# Shaping a minibinder against a helix-turn-helix regulator

The target was a bacterial helix-turn-helix transcriptional regulator, or possibly one domain of it.

Target sequence: MKYHPVKHDHKAFIERARKRKGFSEDYENLEIEYQVADQLLRARARAGLTQDAVAELMGTTKSAISRLEAAGKHAPSLSTLKRYAHAVGCKLEVRLVPEE

Its site combined several helices with an exposed strand near the C-terminus. The binder was a 73-residue miniprotein.

Starting design: SWRDDLEGFEFVLQLFQGAGRPSEAVRDAALRHLREAREEGDDEIIRSLRRDAIELARTGDRPARLEIRLRPR

In silico complex, binder last:
């Protein structure tokens, strides 16, 4: 039997797959978070905006912006990234791309 | 976090890493999951990611990575 019903629960599917794997912890590495933080900082610099200005536009604090740009362990939500992008004159784009 | 928002797609990437990693059955299951899974109201980002993931599952026999970019308007 090559098909069996799968729950619509994304969490359950992901949890089962993680439990049966021997994947490297490199999938939890911070490379993407570092790249994101760098892009946030560069986009703000291109727009000529201070952290205070972006914080005001987003209704948050300067220290929150500083943490976003510092690639900390507490990754922002997609919603936060969208709001940041809008504030600095950008669109947020998220893609899955093949490596060569 | 954005990792939580995209967790289903990061797992799909893990399925395609490493030589010979996904069997045909695993790829079929991933495709079925991606086509059947719906969260409340898909937005443009999620729709674009689903299309990317489906294409990778159909054609990919090489690793993929997640790319997050801020593009000037």
């Amino acid at each position: 039997m090559k098909y069996h019903p799968v729950k619509h629960d994304h969490k359950a599917f992901i949890e089962r797959a993680r439990k049966r794997k021997g994947f490297s912890e490199d999938y939890e590495n911070l490379e993407i978070e570092y790249q994101v933080a760098d892009q946030l900082l560069r986009a703000r610099a291109r727009a000529g905006l201070t952290q205070d200005a972006v914080a005001e536009l987003m209704g948050t604090t300067k220290s929150a912006i500083s943490r976003l740009e510092a690639a900390g362990k507490h990754a922002p939500s997609l919603s936060t990234l969208k709001r940041y992008a809008h504030a600095v004159g950008c669109k947020l784009e998220v893609r899955l791309v093949p490596e060569e | 976090s954005w990792r939580d928002d995209l967790e289903g797609f990061e797992f799909v990437l893990q399925l395609f890493q490493g030589a010979g990693r996904p069997s045909e059955a695993v790829r079929d299951a991933a495709l079925r999951h991606l086509r059947e899974a719906r969260e409340e109201g898909d937005d443009e980002i999620i729709r674009s990611l689903r299309r990317d993931a489906i294409e990778l599952a159909r054609t990919g026999d090489r690793p993929a990575r997640l790319e997050i970019r801020l593009r000037p308007r």

At the start, the binder's C-terminal strand paired with that target strand, and its third helix lay alongside. Its first helix set Trp2 among target Ile32, Pro76, Leu78 and Leu81, and Phe11 against target Phe13 and Ile14.

All structures and outcomes here were computed, and none was measured. Each step began from the best design so far and was compared with it. Residues belong to the binder unless marked as the target's.

## Step 1: Glu39 to Leu

Glu39, on the binder's first strand, had no steady target contact. With Leu there, the binder was expected to bind more tightly, and the swap was carried forward.

Leu39 made no steady contact either, so the contacts did not explain the gain. Leucine is uncharged and suits strands, which may have helped.

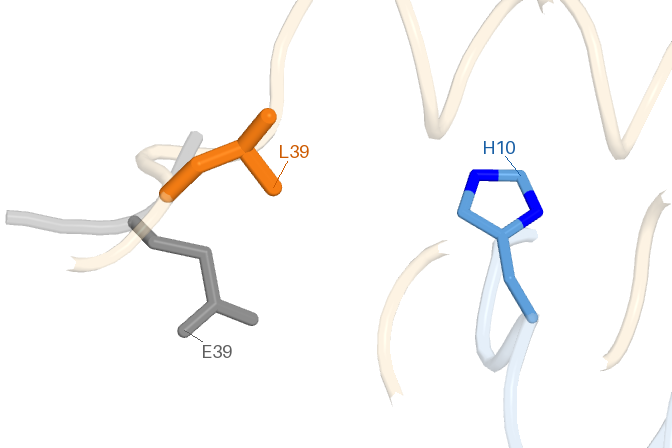
Glu39 to Leu near target His10, with the old side chain gray, the new one orange and target residues blue. In every panel, a dashed line is a polar contact in that particular model; some don't hold up in repeat predictions, and the text doesn't count them.

## Step 2: Asp52 to Ala

Asp52, in the third helix, lay against target Arg95 and Leu96, forming a salt bridge with the first and a hydrogen bond to the backbone of the second. The predicted interaction with the Ala variant suffered, and Asp stayed.

Ala52 touched only target Leu96, and nearby Leu56 lost its packing. A methyl group can replace neither polar interaction, which probably accounted for the drop.

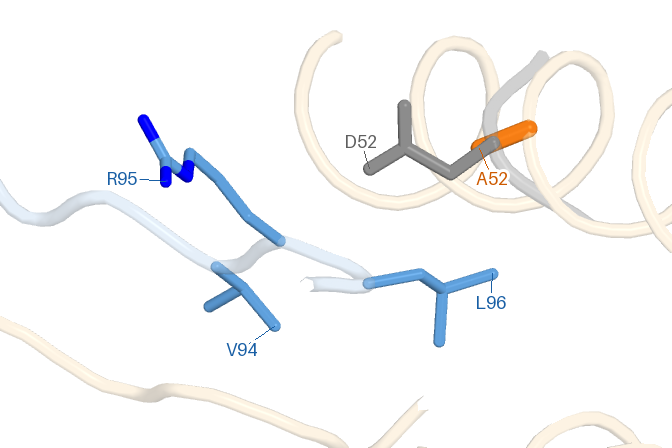
Asp52 to Ala beside target Val94, Arg95 and Leu96.

## Step 3: Ser1 to Val, Ala64 to Val, Glu67 to Leu

Ser1 rested on target Ala75. In the pairing strand, Ala64 grazed the target's tail, while Glu67 bonded backbone to backbone with target Arg95 and sat near the like-charged target Glu93. With these swaps, the design ended up a weaker predicted binder and was set aside.

Val1 reached target Ser77, and Val64 and Leu67 both packed on target Val97, but Leu66 came off target Leu96. Added hydrophobic contact and relief of a likely repulsion were apparently not enough, though no single swap could be blamed.

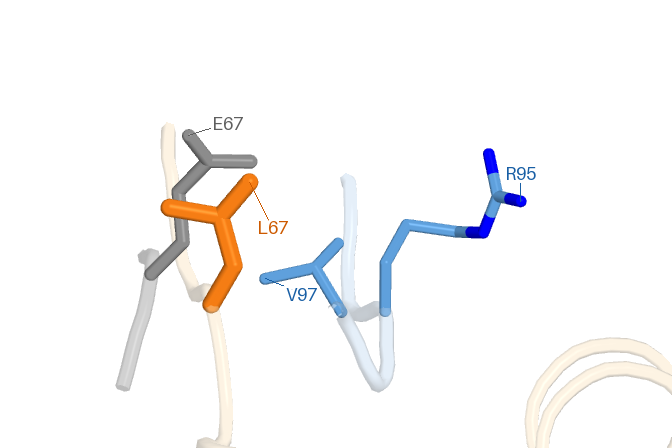
Glu67 to Leu beside target Arg95 and Val97.

## Step 4: Leu49 to Ile

Leu49, in the third helix, covered target Val94, Arg95 and Leu96. The prediction for Ile: essentially no change in binding. Leu was retained.

Ile49 touched only target Leu96. A similarly sized hydrophobe on that residue seemed to suffice.

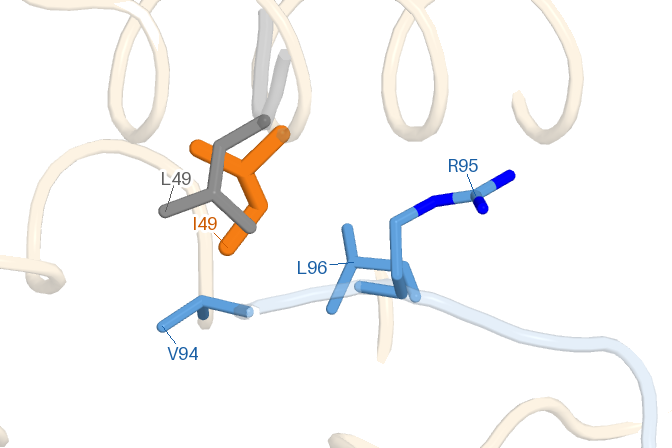
Leu49 to Ile beside target Val94, Arg95 and Leu96.

## Step 5: Gln14 to Phe, Ser48 to Gln, Arg73 to Asn

Gln14, in the first helix, leaned on target Arg18. Ser48, in the third, only brushed target Val94 and Arg95, and the terminal Arg73 met target Gly89 and Cys90. The triple mutant's modelled binding was enhanced, and it became the best design so far.

Phe14 packed on target Ala17 and Arg18, Gln48 reached target Arg95, and Asn73 added a hydrogen bond to the backbone of target Gly89. Trp2, Arg3 and Glu10 also engaged target Tyr27. A better-seated first helix was a plausible cause, but the three swaps shared the credit.

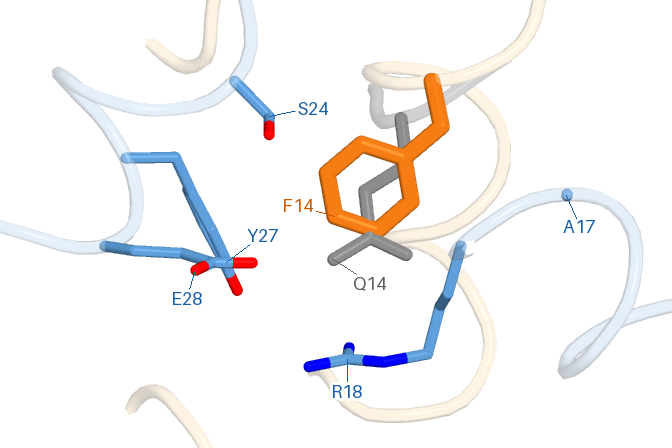
Gln14 to Phe among target Ala17, Arg18 and Tyr27.

## Step 6: Pro63 to Asn

Pro63, just before the pairing strand, lay against target Glu99 and shared a backbone hydrogen bond with it. Under Asn, predicted affinity went down, so Pro stayed.

Asn63 kept the bond but lost the packing. The binder also shifted, pulling the distant Trp2 off target Tyr27 and Ile32. Proline restricts the backbone, and that stiffness may have helped position the whole binder.

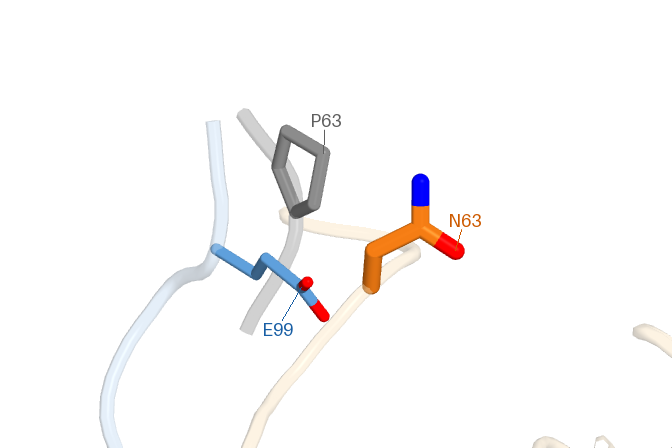
Pro63 to Asn beside target Glu99.

## Step 7: Ile45 to Val, Asp52 to Ala, Pro63 to Asn

Ile45, in the third helix, nestled against target Lys82, Leu92 and Val94. Asp52 held target Arg95 and Leu96, and Pro63 met target Glu99. With all three swapped, the binder was expected to bind far less tightly and was dropped.

Val45 traded target Val94 for Leu78, Ala52 again lacked the polar links, and the binder moved although Asn63 stayed on target Glu99. Two of these swaps had already hurt separately, so valine's share was unclear.

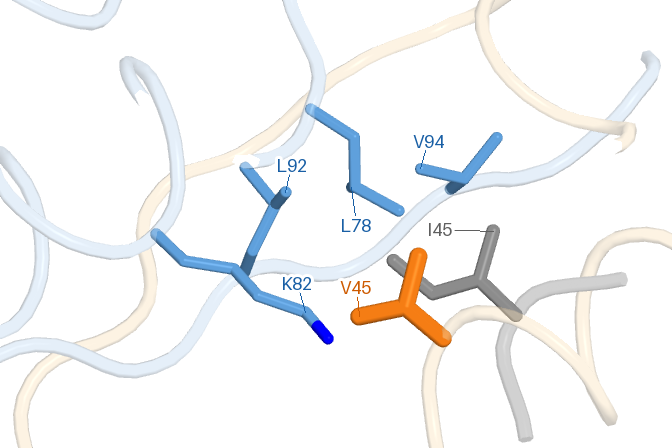
Ile45 to Val among target Leu78, Lys82, Leu92 and Val94.

## Step 8: Ile45 to Val, Asp61 to Met, Leu70 to Ile

Ile45 touched target Lys82, Leu92 and Val94, whereas the loop residue Asp61 had no regular partner. Leu70, on the pairing strand, sat among target Leu40, Tyr84, Ala85 and Cys90. The computed interaction with this variant suffered, and it was not kept.

Val45 lost target Lys82, Met61 found no partner, and Ile70 lost target Tyr84 while gaining packing on target Gln39. Isoleucine branches closer to the backbone and may have fitted this pocket less well, but that swap was not isolated.

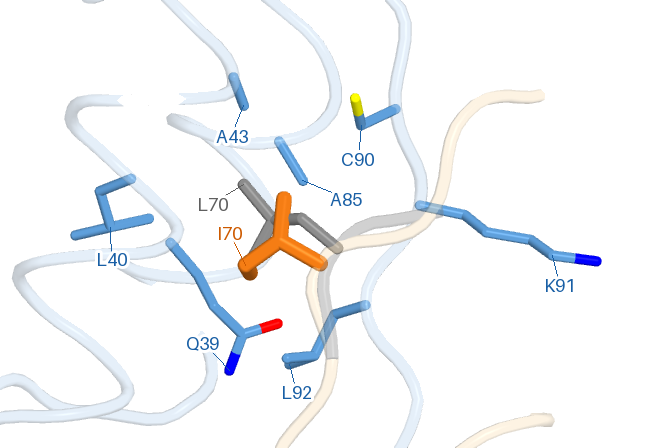
Leu70 to Ile among target Gln39, Leu40, Ala85 and Cys90.

## Step 9: Glu40 to Tyr, Ile45 to Thr, Leu56 to Val

By now Glu40, on the first strand, paired with the backbone of target Lys2 and touched target His4. Ile45 met target Lys82, Leu92 and Val94, and Leu56 covered target Leu96 and Pro98. These swaps left the design a much weaker predicted binder, and it was discarded.

Tyr40 lost steady contact, Thr45 touched only target Leu78 and Val94, and Val56 scarcely reached target Leu96. The binder shifted too. Shrinking two hydrophobic side chains while losing a backbone pairing probably removed too much support.

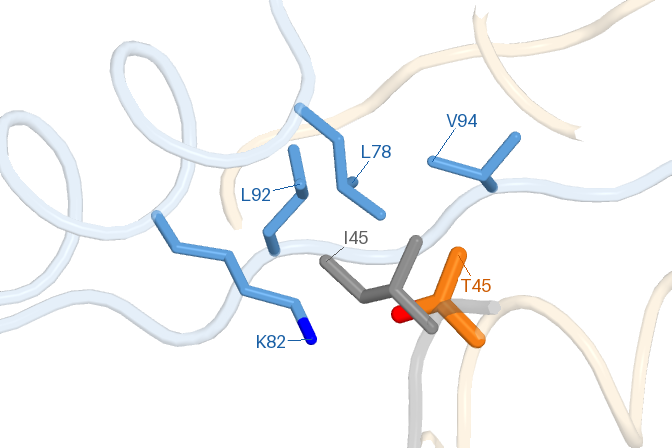
Ile45 to Thr among target Leu78, Lys82, Leu92 and Val94.

## Step 10: Asp61 to Met

Asp61 sat in its loop without a steady target contact. The prediction for Met alone: a worse binder. Asp remained.

Met61 also stayed clear of the target, yet Trp2 and Arg3 lost their hold on target Tyr27. Nothing local explained this, though a change in the loop's preferred shape was possible.

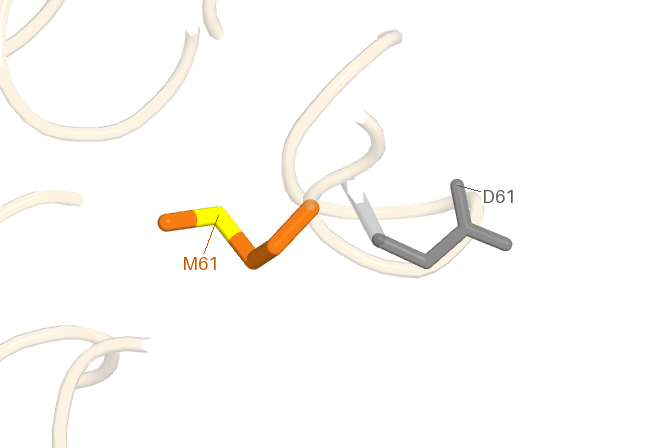
Asp61 to Met, with no target residue close enough to be drawn.

## Step 11: Arg21 to Asp, Asp52 to Tyr, Pro63 to His

Arg21 lay in a loop with no lasting target contact. Asp52 formed its salt bridge with target Arg95, and Pro63 rested on target Glu99. The mutant's modelled binding was greatly diminished, and the swaps were dropped.

Asp21 remained unengaged, and His63 kept only the backbone bond. Tyr52 packed along target Val94 to Leu96 and bonded to the backbone of target Val94, but offered no negative charge. Losing both the salt bridge and the proline plausibly contributed, and the binder again moved.

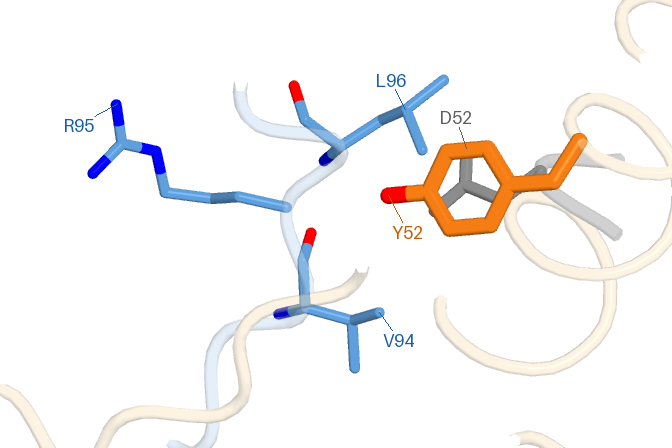
Asp52 to Tyr beside target Val94, Arg95 and Leu96, with the old binder laid onto the new pose.

## Step 12: Pro22 to Arg, Pro63 to Ala, Ile68 to Val

The loop residue Pro22 had no steady partner, and Pro63 met target Glu99. Ile68, on the pairing strand, touched target Ile32, Val36 and Val94, and its backbone bonded to target Gln39. Under these swaps, predicted affinity fell sharply, and none was kept.

Arg22 gained nothing, Ala63 retained both links to target Glu99, and the shorter Val68 lost target Ile32 and Gln39. The binder shifted, as with every replacement of Pro63, hinting that proline's shape mattered more than its contacts. The other swaps may have added to the loss.

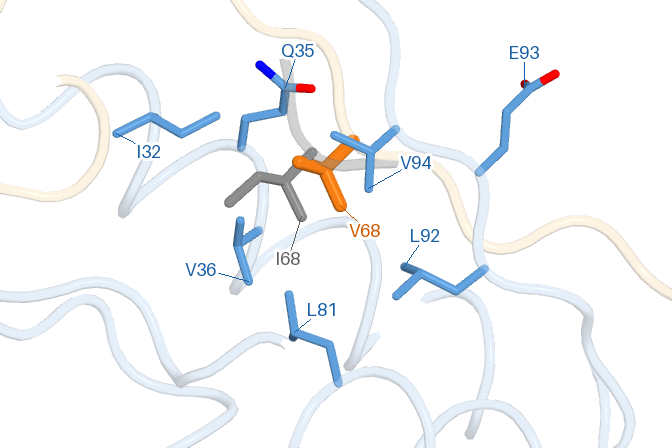
Ile68 to Val among target Ile32, Val36 and Val94.

## Step 13: Ala64 to Pro

Ala64 lightly touched target Val97, Pro98 and Glu99. With Pro there, the binder was expected to bind less tightly, so Ala stayed.

Pro64 grazed only target Val97, and Trp2 lost target Tyr27 and Glu33. Proline has no backbone NH and fits strands poorly, so it may have distorted the start of this one.

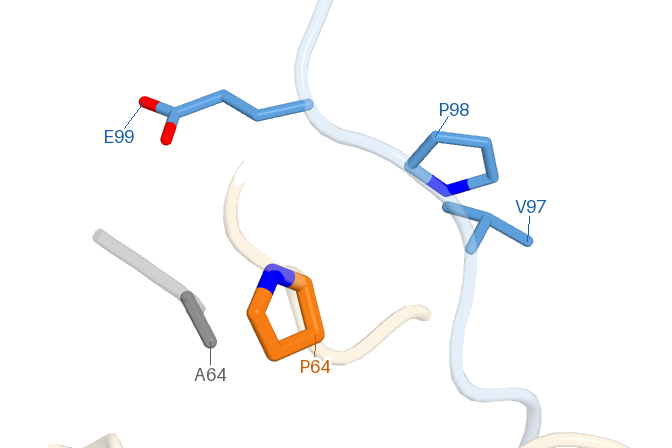
Ala64 to Pro beside target Val97, Pro98 and Glu99.

## Step 14: Phe11 to Ile

Phe11, in the first helix, lay against target Phe13 and Ile14. The predicted interaction with the Ile variant suffered, and Phe was retained.

Ile11 kept both partners and added target Ala17, but Trp2 lost target Tyr27 and His33 lost target Tyr3. A flat aromatic ring probably suited this surface better than a branched chain.

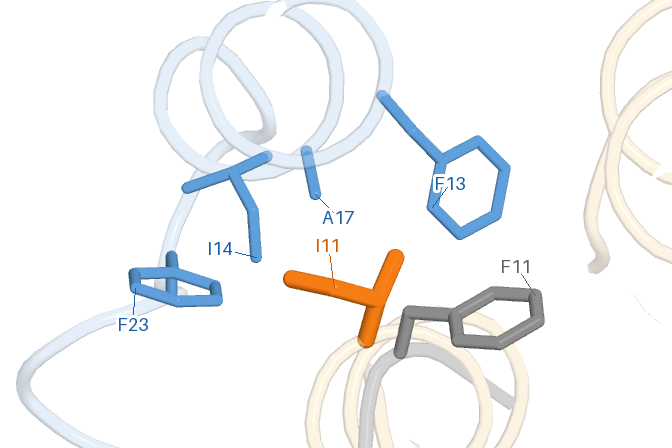
Phe11 to Ile among target Phe13, Ile14, Ala17 and Phe23.

## Step 15: Ser1 to Gly, Leu13 to Ala, Gln17 to Leu

Ser1 touched target Ala75, and Leu13, in the first helix, bridged target Tyr27 and Leu96. The loop residue Gln17 hydrogen-bonded to the backbone of target Ser24. After these swaps, the design ended up a far weaker predicted binder and was set aside.

Gly1 and Ala13 made no steady contacts, and Leu17, lacking an amide side chain, merely skimmed target Ile32. Glu10 also lost a salt bridge to target Arg18. Together these losses probably loosened the first helix.

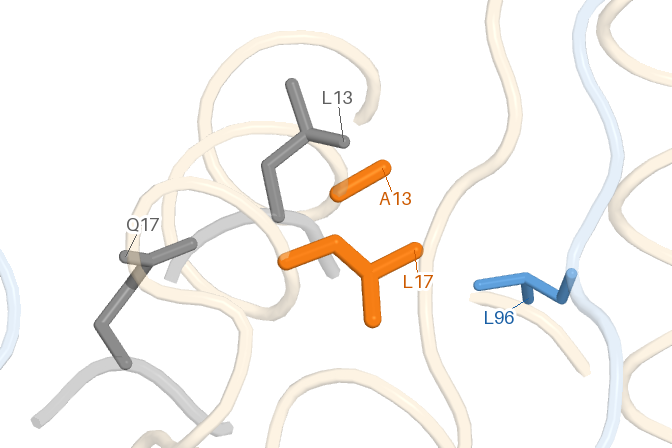
Gln17 to Leu and Leu13 to Ala near target Leu96, with the old binder laid onto the new pose.

## Step 16: Asp5 to Phe, Phe11 to Asn, Phe14 to Tyr

All three positions lay in the first helix. Asp5 bonded to the backbone of target Leu78, Phe11 covered target Phe13 and Ile14, and Phe14 met target Ala17 and Arg18. The prediction for the trio: a much worse binder. It was discarded.

None of the new residues held a steady contact, and the binder shifted. Phe5 could not supply aspartate's hydrogen bond, and polar Asn11 was a poor match for a hydrophobic patch. Either could have unseated the helix, so Tyr14 could not be judged alone.

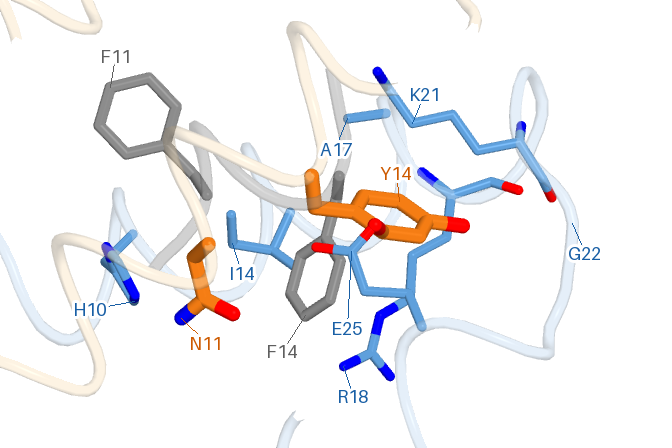
Phe14 to Tyr and Phe11 to Asn near target Ile14, Ala17 and Arg18.

## Step 17: Leu6 to Val, Val12 to Phe, Glu67 to Lys

In the first helix, Leu6 touched target Leu78 and Val12 touched target Leu96. Glu67 paired with the backbone of target Arg95, close to target Glu93. This mutant's modelled binding was diminished, and it was not kept.

Lys67 preserved the pairing and reached target Val97, but Val6 and Phe12 lost their partners as the binder moved. Poorer helix packing may have outweighed any benefit of reversing the charge.

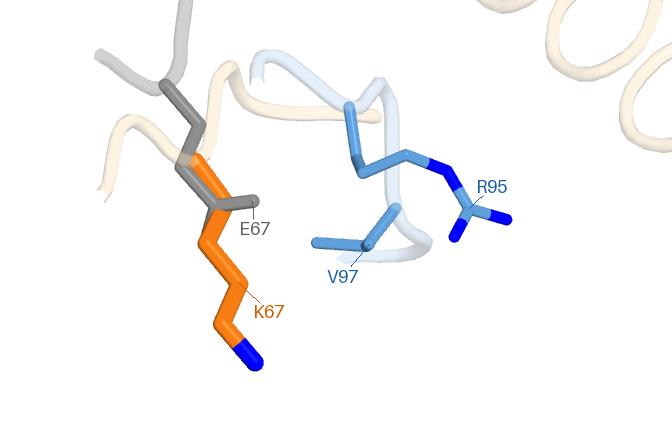
Glu67 to Lys beside target Arg95 and Val97.

## Step 18: Gln17 to Met, Ala37 to Pro, Arg62 to Tyr

These were all loop residues. Gln17 bonded to the backbone of target Ser24, Ala37 touched target Tyr3, and Arg62 lay on target Pro98. Under the swaps, predicted affinity went down, and they were dropped.

Met17 only brushed target Asp26 and Ile32, while Pro37 and Tyr62 had no steady partners. Each swap gave up a contact, so the cost may have been shared.

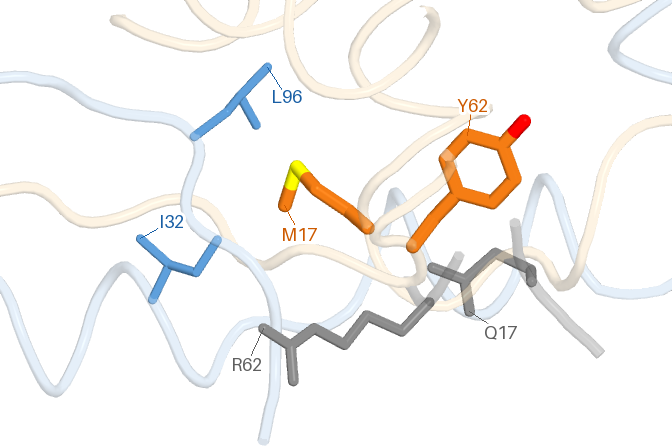
Gln17 to Met and Arg62 to Tyr near target Ile32 and Leu96, with the old binder laid onto the new pose.

## What this target wants from a binder

The best design overall came from step 5 and carried Glu39 to Leu, Gln14 to Phe, Ser48 to Gln and Arg73 to Asn. It was predicted to bind far better than the start, with a confidently modelled interface.

Final design: SWRDDLEGFEFVLFLFQGAGRPSEAVRDAALRHLREARLEGDDEIIRQLRRDAIELARTGDRPARLEIRLRPN

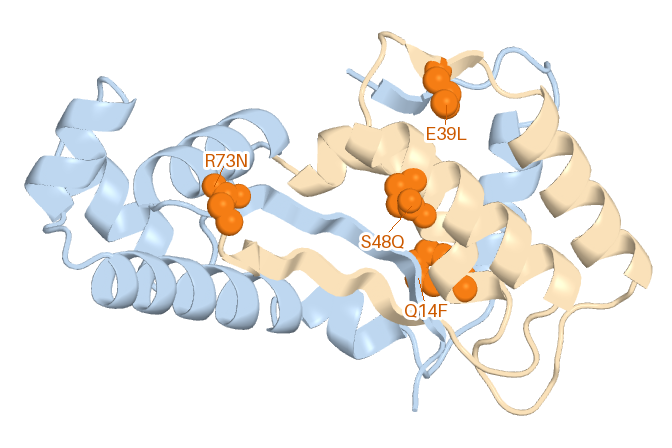
The final complex, with the target pale blue, the binder pale orange and the side chains that differ from the start as orange spheres.

The predictions favored a strand paired along target Gly89 to Glu99, with Ile68 and Leu70 reaching into the neighboring helices. Beside it, they favored an acidic residue at 52 for target Arg95, proline at 63, and sizeable hydrophobes at 45, 49 and 56, with Leu or Ile serving at 49. A second, shorter pairing joined Arg38 to Glu40 with the target's N-terminal strand, where Leu39 rested on target Tyr3.

In the first helix, the favored design used aromatics at 2, 11 and 14 and leucines at 6 and 13, flanked by hydrogen bonds from Asp5 and Gln17. Contact between Trp2 and target Tyr27 disappeared in every weaker variant after step 5, making it a useful sign of a well-seated helix.

The clearest things to avoid, each predicted to hurt by itself, were Ala52, Asn63, Pro64, Ile11 and Met61. Shortening the hydrophobic anchors also fared badly, although only ever in combination with other swaps. The predictions favored preserving the fit of the whole binder over adding any one local contact.